# Mutating a helical minibinder against a frog C-type lectin domain

Here is our target, a C-type lectin domain-containing protein from Neobatrachia: MFLSQAASVRISCPPGWFFYRSHCYAISKNPATWADSEYECTSYGHNAHLASIMDESEASIIASHVSASQDSEGVWIGLHDPDKNGRWKWTDGSMYNFQAWKTGVPDNAKGKEFCAVLVSGSKYKKWNDVGCGGQKNYVCKFKP

And here is the 66-residue minibinder we start from: QDEDEDEEETYLFLIELLEEKLNSGHGSHSDRRRTQHRLRRVRERLRRFRRRNRRNRRFRRFRRHQ

Modelled complex:
Amino acid sequence: MFLSQAASVRISCPPGWFFYRSHCYAISKNPATWADSEYECTSYGHNAHLASIMDESEASIIASHVSASQDSEGVWIGLHDPDKNGRWKWTDGSMYNFQAWKTGVPDNAKGKEFCAVLVSGSKYKKWNDVGCGGQKNYVCKFKP
Amino acid sequence: QDEDEDEEETYLFLIELLEEKLNSGHGSHSDRRRTQHRLRRVRERLRRFRRRNRRNRRFRRFRRHQ
Repeated sequence: MFLSQAASVRISCPPGWFFYRSHCYAISKNPATWADSEYECTSYGHNAHLASIMDESEASIIASHVSASQDSEGVWIGLHDPDKNGRWKWTDGSMYNFQAWKTGVPDNAKGKEFCAVLVSGSKYKKWNDVGCGGQKNYVCKFKP
Repeated sequence: QDEDEDEEETYLFLIELLEEKLNSGHGSHSDRRRTQHRLRRVRERLRRFRRRNRRNRRFRRFRRHQ
């Protein structure tokens, strides 16, 4: 009766996930749209989402692991503009204070760019706004 | 903007994107079924969130009247 939820140590990450500071991260190489990627992250439980990036140190760690594991042009993160009004938000509810946009963006160049990617041209250190329907690899994050 | 509104906005955004995917006509029959299933699940999450949010607002309103 008392066996349910207390069994595992929350500071260790599942197999294939990497640890940084108190969070676990995974890079999926099964390309999906932004919406499907966010859904897939949430399916892991533990309030997992597409990854937020809160400071330059976290950005560097994520970029390093993303570069080591794949080389696609863009990788989804949890940054989106859900009201289409230029106010970007993280799906996991983290404060949008840190910014790492590449020069000149977000510019919403085609009027339909409401999702964000890490871009390979910056070795995944910088972000670009893009349309949400492309199929891309993605990064999940949760706090155990 | 408060965090409850942000969460609701994200669910609404996900629903919009999944509906757009269905309406595009792209994908196999099984891809469309999976998208329909996901859309139902996200809609359920939104309904649960709205019920929880209404309860929390009633809780906060009750405290203010003390």

Let's look at the site. The binder's first helix lies across the target's Trp34, Ala35 and Glu38, and reaches loops bearing His80, Pro82, Lys84, Lys89 and Thr91. Its second helix meets the target's Asp36, Tyr39, Glu40 and Thr42. Every structure here is computed rather than measured, and each mutation's effect is inferred from how the predicted interface scores.

We compare each mutant with the current lead, initially the starting design. Mutated positions are always the binder's, and their partners are the target's.

## D6A + L14F

We begin in the first helix, where Asp6 forms a salt bridge with Lys89 and Leu14 rests against Trp34, Ala35 and Glu38. The mutant scores far below the current lead, with no reliable binding arrangement. Alanine cannot pair with lysine, and phenylalanine may fit poorly in leucine's space, but we cannot separate the two effects.

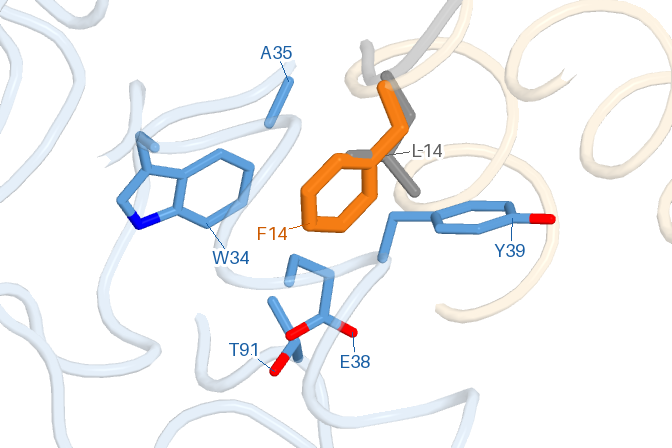
L14F overlaid on the earlier pose near Trp34, Ala35 and Glu38, with the old side chain gray, the new one orange and target residues blue. Each close-up shows one of several predicted models, with close polar atoms joined by dashes; some don't hold up in repeat predictions, and the text doesn't count them.

## F13P + L14D

Phe13 nestles among Trp34, His80, Pro82, Phe114, Cys115 and Cys132, and here it changes along with its neighbor Leu14. Predicted binding is sharply reduced, and the binder finds no convincing position. Either mutation could be responsible: proline disrupts helices, while aspartate brings negative charge toward Glu38.

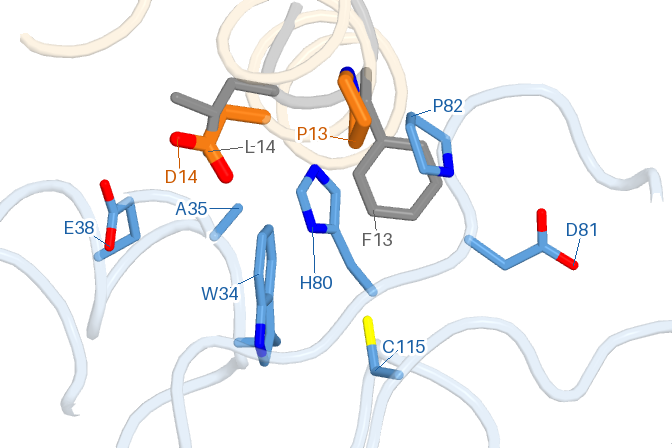
F13P + L14D overlaid on the earlier pose, with the target's Trp34, Glu38, His80 and Pro82.

## D6N + R38Y

Now we involve both helices. Asp6 pairs with Lys89, while Arg38 forms salt bridges with Asp36 and Glu40 and leans on Tyr39. The combination is computed to be strongly unfavorable.

Asn6 hydrogen-bonds to the backbone of Trp90 and Thr91 and touches Gly93. Tyr38 lies against Asp36 and Tyr39 and hydrogen-bonds to Glu40. These neutral contacts apparently fall short of the charge pairs they replace, though this mutant cannot tell us which position matters.

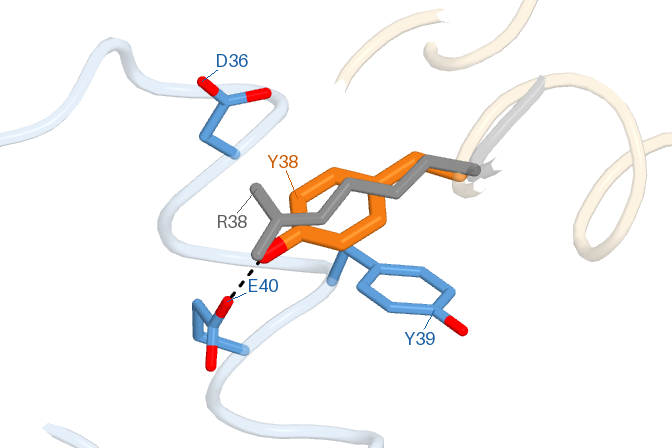
R38Y beside the target's Asp36, Tyr39 and Glu40.

## E9K + L17P

Glu9 forms a salt bridge with Lys89 and sits against Pro82 and the like-charged Asp83. Leu17 covers Trp34, Ala35 and Cys132. Changing both is expected to reduce affinity greatly, and no dependable complex emerges. Lysine might suit Asp83 but would repel Lys89, and proline probably distorts the helix as well.

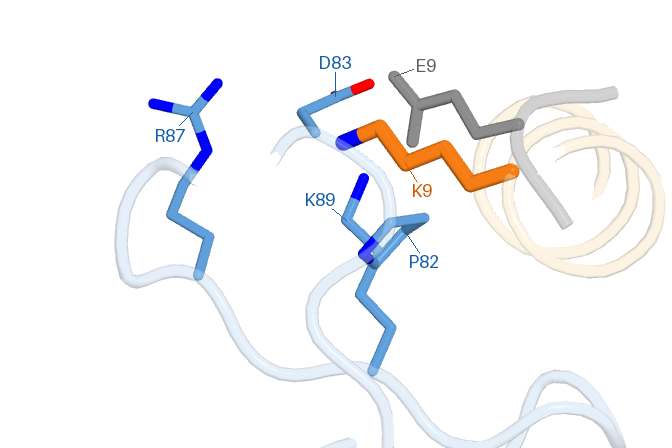
E9K overlaid on the earlier pose, near the target's Pro82, Asp83, Arg87 and Lys89.

## T10Q + F13H

Thr10 hydrogen-bonds to His80 and touches Thr91, one turn from where Phe13 meets the patch around Trp34. This mutant falls far below the current lead.

Gln10 keeps Thr91 but hydrogen-bonds to Glu38 instead. His13 bonds to His80 and touches Pro82, without reaching Trp34, Phe114 or the cysteines. A smaller, polar ring plausibly covers this hydrophobic patch less well, although glutamine may share the blame.

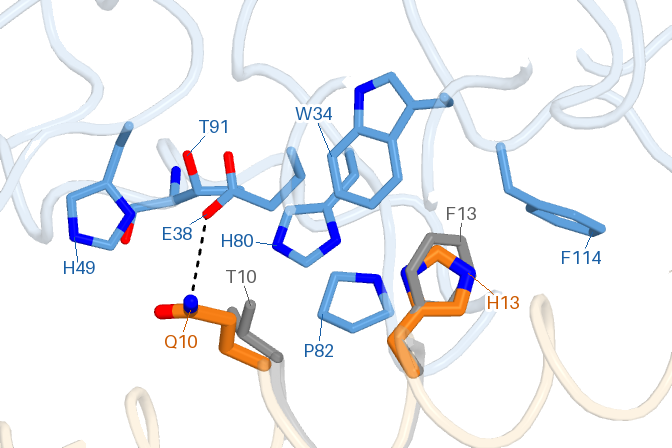
T10Q + F13H among the target's Trp34, Glu38, His80, Pro82, Thr91 and Phe114.

## R63A

Arg63, near the end of the second helix, has no persistent partner on the target. Predicted binding is essentially unchanged. Alanine makes no lasting contact either, as we would expect away from the interface, and the current lead stays.

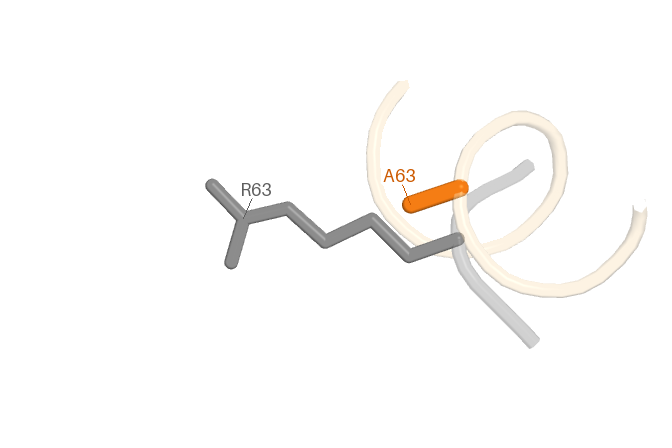
R63A, with no target residue close enough to be drawn.

## R38Y

Here we take the tyrosine mutation alone, replacing the arginine that bridges Asp36 and Glu40. It is computed to be highly unfavorable. Tyr38 still lies against Asp36 and Tyr39, but both salt bridges are gone. So this mutation suffices for a large loss without D6N, most likely because the acidic pair favors a positive partner.

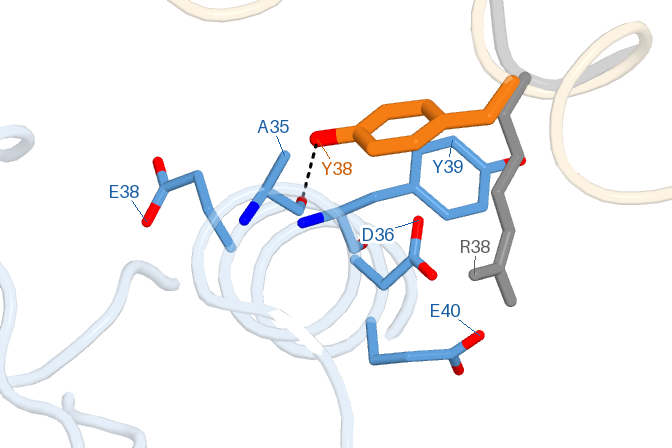
R38Y with the target's Ala35, Asp36, Glu38, Tyr39 and Glu40.

## E16R

Back in the first helix, Glu16 forms a salt bridge with Lys84. With arginine there, predicted binding drops steeply and the binder's placement becomes uncertain. The likely reason is that an attraction has become a repulsion, which is a harsher change than simply removing a charge.

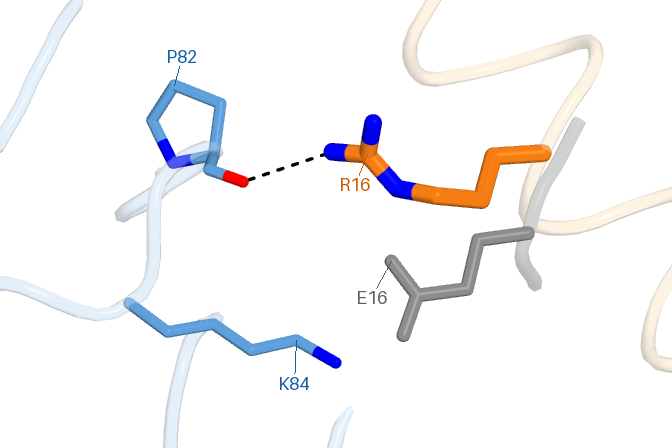
E16R near the target's Pro82 and Lys84.

## F13E + R38K

What happens if we alter both Phe13, on the Trp34 patch, and Arg38, at Asp36 and Glu40? The mutant scores far below the current lead and has no trustworthy pose. Lysine preserves the positive charge, so suspicion falls on placing glutamate against a hydrophobic surface. Still, we have not shown that lysine can stand in for arginine.

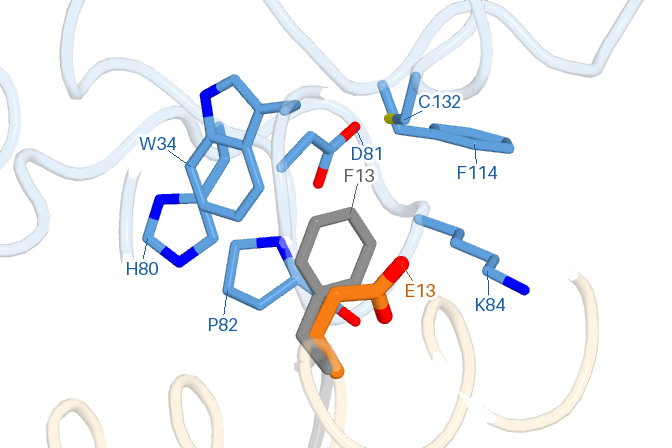
F13E overlaid on the earlier pose, with the target's Trp34, His80, Pro82, Phe114 and Cys132.

## T10N

We return to Thr10, which touches His80 and Thr91 and hydrogen-bonds to the former. Asparagine scores about level with the current lead, so we keep threonine. Asn10 preserves the interactions with His80 but leaves Thr91, and the binder's Leu14 loses touch with Trp34. One small polar residue seems to serve about as well as the other.

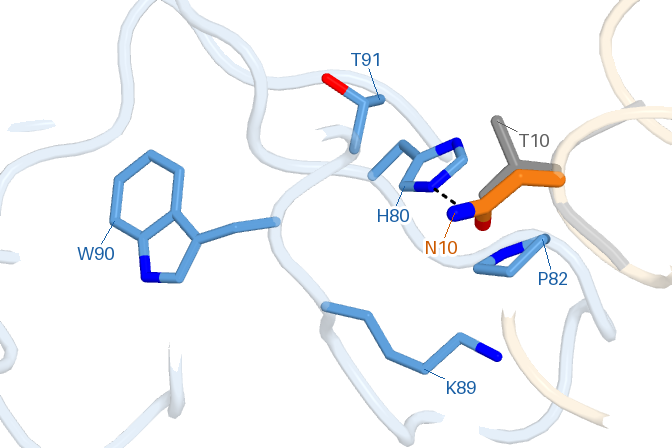
T10N near the target's His80, Pro82, Lys89 and Thr91.

## L18F

Farther along the first helix, Leu18 touches only Ala35. Phenylalanine here is expected to enhance affinity, and this mutant becomes the current lead.

Phe18 extends over both Ala35 and Asp36, and the broader ring probably covers more of the target's helix. Elsewhere, the binder's Glu9 stops pressing on Asp83, though the two charges remain close.

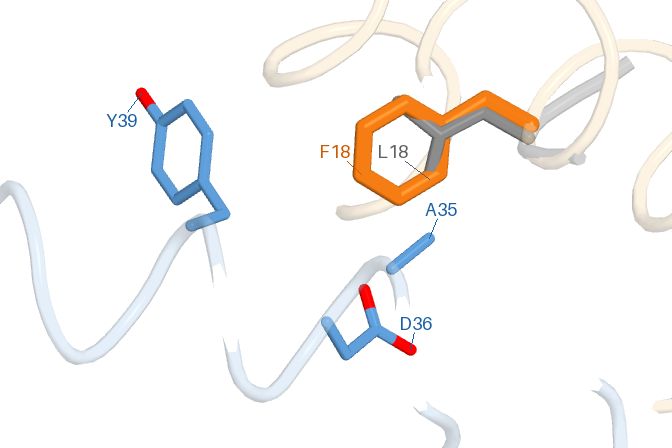
L18F beside the target's Ala35, Asp36 and Tyr39.

## T10Q + R45Y

With Phe18 in place, we change Thr10, at His80 and Thr91, together with Arg45, which lies on Tyr39 and hydrogen-bonds to Thr42. Predicted binding is greatly reduced.

The binder shifts, bringing Gln10 to Tyr20 and Tyr45 to Ser64, while its Glu9 leaves Pro82 and its Leu14 leaves Trp34. The new contacts appear to be poor substitutes for the original site. Glutamine at 10 has again accompanied a loss, but again alongside another mutation.

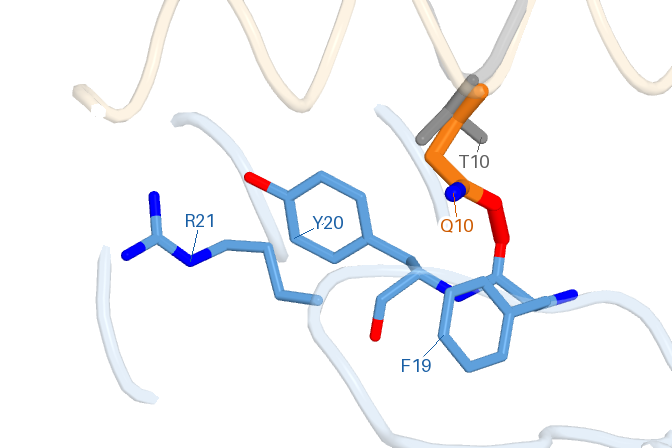
T10Q near the target's Phe19, Tyr20 and Arg21, with the earlier binder overlaid on the new pose.

## E3D + L14H

Glu3 only grazes Gly93, whereas Leu14 sits against Trp34, Ala35 and Glu38. The pair is computed to be very unfavorable, leaving no well-defined complex. Shortening a peripheral acid is a mild change, so the polar ring at 14 is the likelier cause, though it is not tested alone.

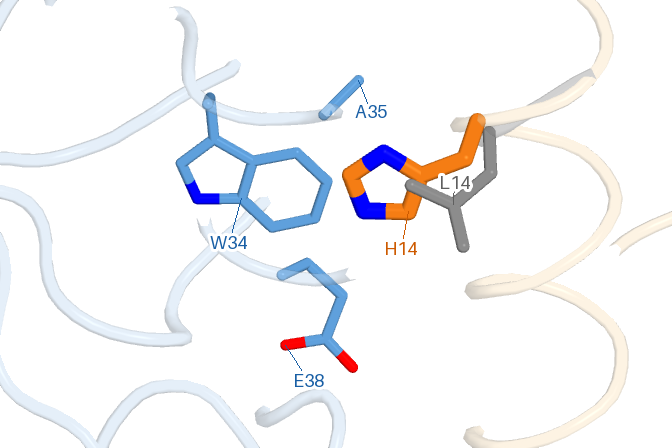
L14H overlaid on the earlier pose, beside the target's Trp34, Ala35 and Glu38.

## F18V

Phe18 spans Ala35 and Asp36. Valine in its place is expected to reduce affinity severely, and the binder no longer docks with any certainty. Since leucine also supported a complex, aromatic character cannot be essential. Valine is probably too short, and its branching next to the backbone suits a helix less well.

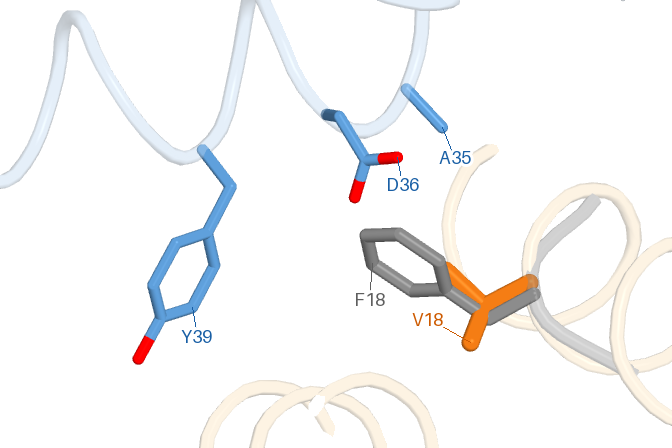
F18V overlaid on the earlier pose, near the target's Ala35, Asp36 and Tyr39.

## D6Q + E16Y

These mutations remove two acids, Asp6 paired with Lys89 and Glu16 paired with Lys84. Predicted binding is about the same, and neither is carried forward.

Gln6 rests against Lys89 and Gly93, Tyr16 rests against Lys84, and the binder's Thr10 loses its packing on His80. Neither salt bridge is indispensable in this combination, perhaps because packing compensates. That supports reading the E16R result as repulsion.

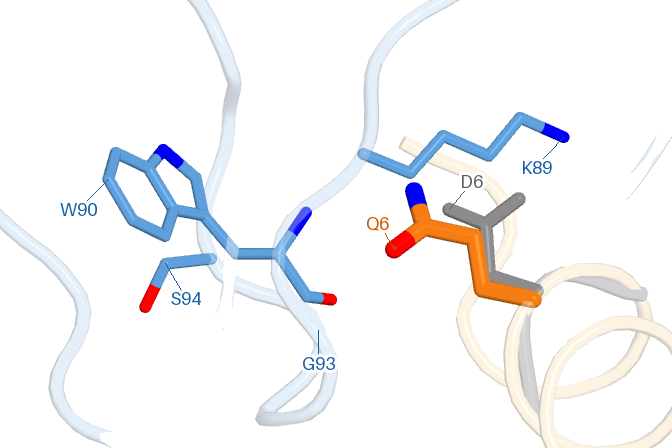
D6Q beside the target's Lys89, Trp90, Gly93 and Ser94.

## T10L + L14M

These positions lie a turn apart, with Thr10 at His80 and Thr91, and Leu14 at Trp34, Ala35 and Glu38. The mutant scores above the current lead and takes its place, adding both mutations to L18F.

Leu10 gives up the hydrogen bond but retains His80 and Thr91 while reaching Trp34 and Glu38. Met14 keeps Glu38 and trades Trp34 and Ala35 for Tyr39. The two seem to share out the surface, with leucine taking over Trp34 and flexible methionine extending onward. We can only credit them together.

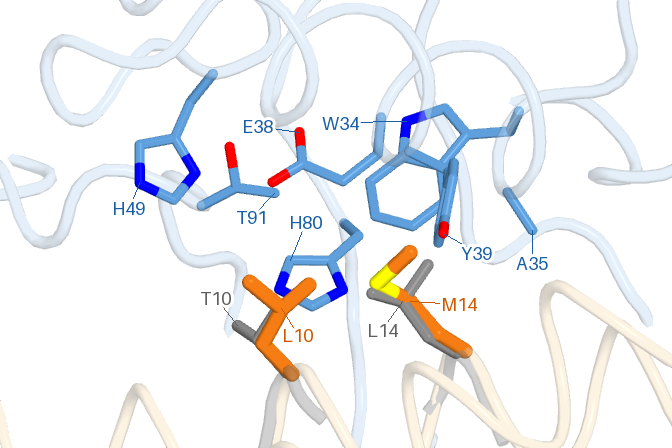
T10L + L14M among the target's Trp34, Ala35, Glu38, Tyr39, His80 and Thr91.

## L10F

Leu10 now sits among Trp34, Glu38, His80 and Thr91. Enlarging it to phenylalanine is computed to be strongly unfavorable.

Phe10 loses Trp34, and the changes spread along the binder. Met14 trades Tyr39 for Ala35, Phe18 picks up Tyr39, and Arg45 lets go of Tyr39 and Thr42. The binder's Asp31 also approaches the target's like-charged Asp36. The ring is probably too bulky here and nudges both helices out of their fit.

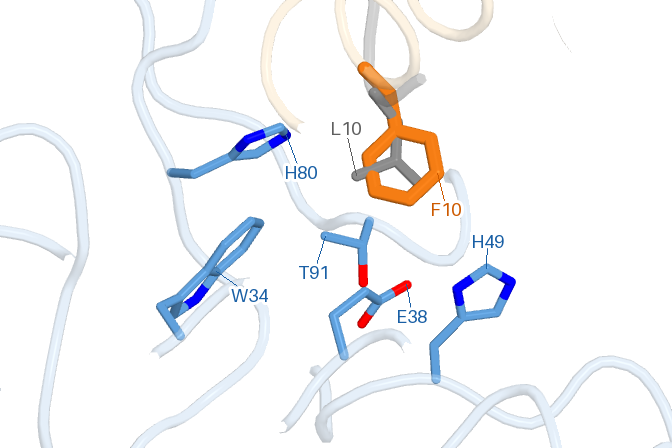
L10F with the target's Trp34, Glu38, His49, His80 and Thr91.

## F18K

Now we put a positive charge in place of Phe18, over Ala35 and Asp36. Predicted binding is much reduced, with no credible docking position. Lysine could in principle pair with Asp36, but the binder's Lys21 and Arg38 already do. Hydrophobic coverage of Ala35 seems more valuable than further charge.

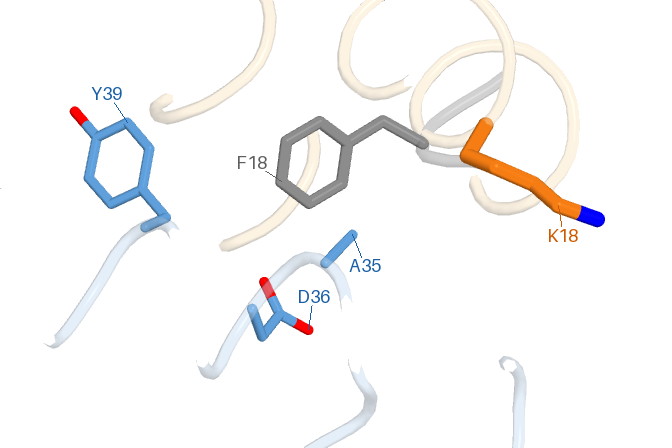
F18K overlaid on the earlier pose, beside the target's Ala35, Asp36 and Tyr39.

## F59Y

Phe59, far along the second helix, makes no sustained contact with the target. Tyrosine scores on a par with the current lead and is not kept. It also stays clear of the interface, so its hydroxyl presumably has nothing on the target to engage.

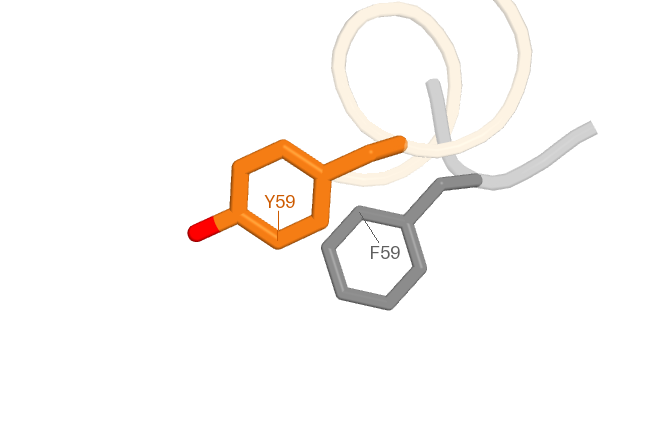
F59Y, with no target residue near enough to be drawn.

## The design with T10L + L14M + L18F

The best design overall carries these three mutations. It scores above the starting design, and its interface is confidently predicted.

Here is its sequence: QDEDEDEEELYLFMIELFEEKLNSGHGSHSDRRRTQHRLRRVRERLRRFRRRNRRNRRFRRFRRHQ

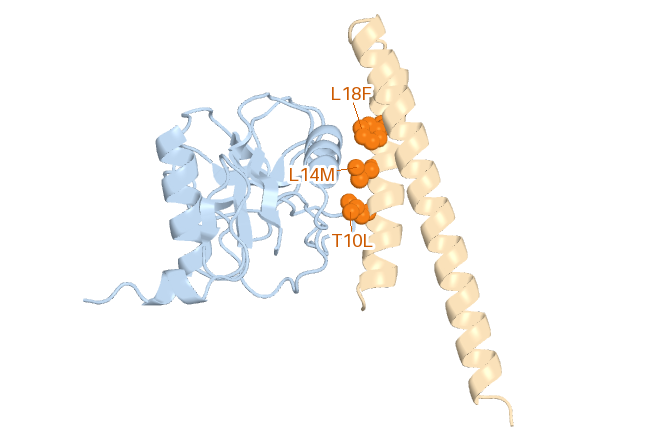
The whole final complex, with the target pale blue, the binder pale orange and the side chains that differ from the start as orange spheres.

So what does this target want? The predictions favor a hydrophobic stripe along the binder's first helix, with each side chain sized to its place. Phe13 and Leu17 cover the Trp34 patch. Leucine at 10 and methionine at 14 work as a pair, spanning from His80 to Tyr39. Position 18 favors a large hydrophobic residue over Ala35 and Asp36, with phenylalanine ahead of leucine.

Around that stripe, the predictions favor complementary charges. The binder's Arg38 meets Asp36 and Glu40, and its Lys21 also pairs with Asp36. Its Arg41, Val42 and Arg45 rest on Tyr39, although we have no single mutants to weigh them. Acids at 6, 9 and 16 face the target's Lys89 and Lys84, with glutamine at 6 and tyrosine at 16 tolerated together. Positions 59 and 63 appear to matter little.

The clearest things to avoid are phenylalanine at 10, arginine at 16, valine or lysine at 18, and tyrosine at 38. On the weaker evidence of double mutants, the predictions also discourage proline in the first helix, lysine at 9, glutamine at 10, polar residues at 13 or 14, and a ring at 14.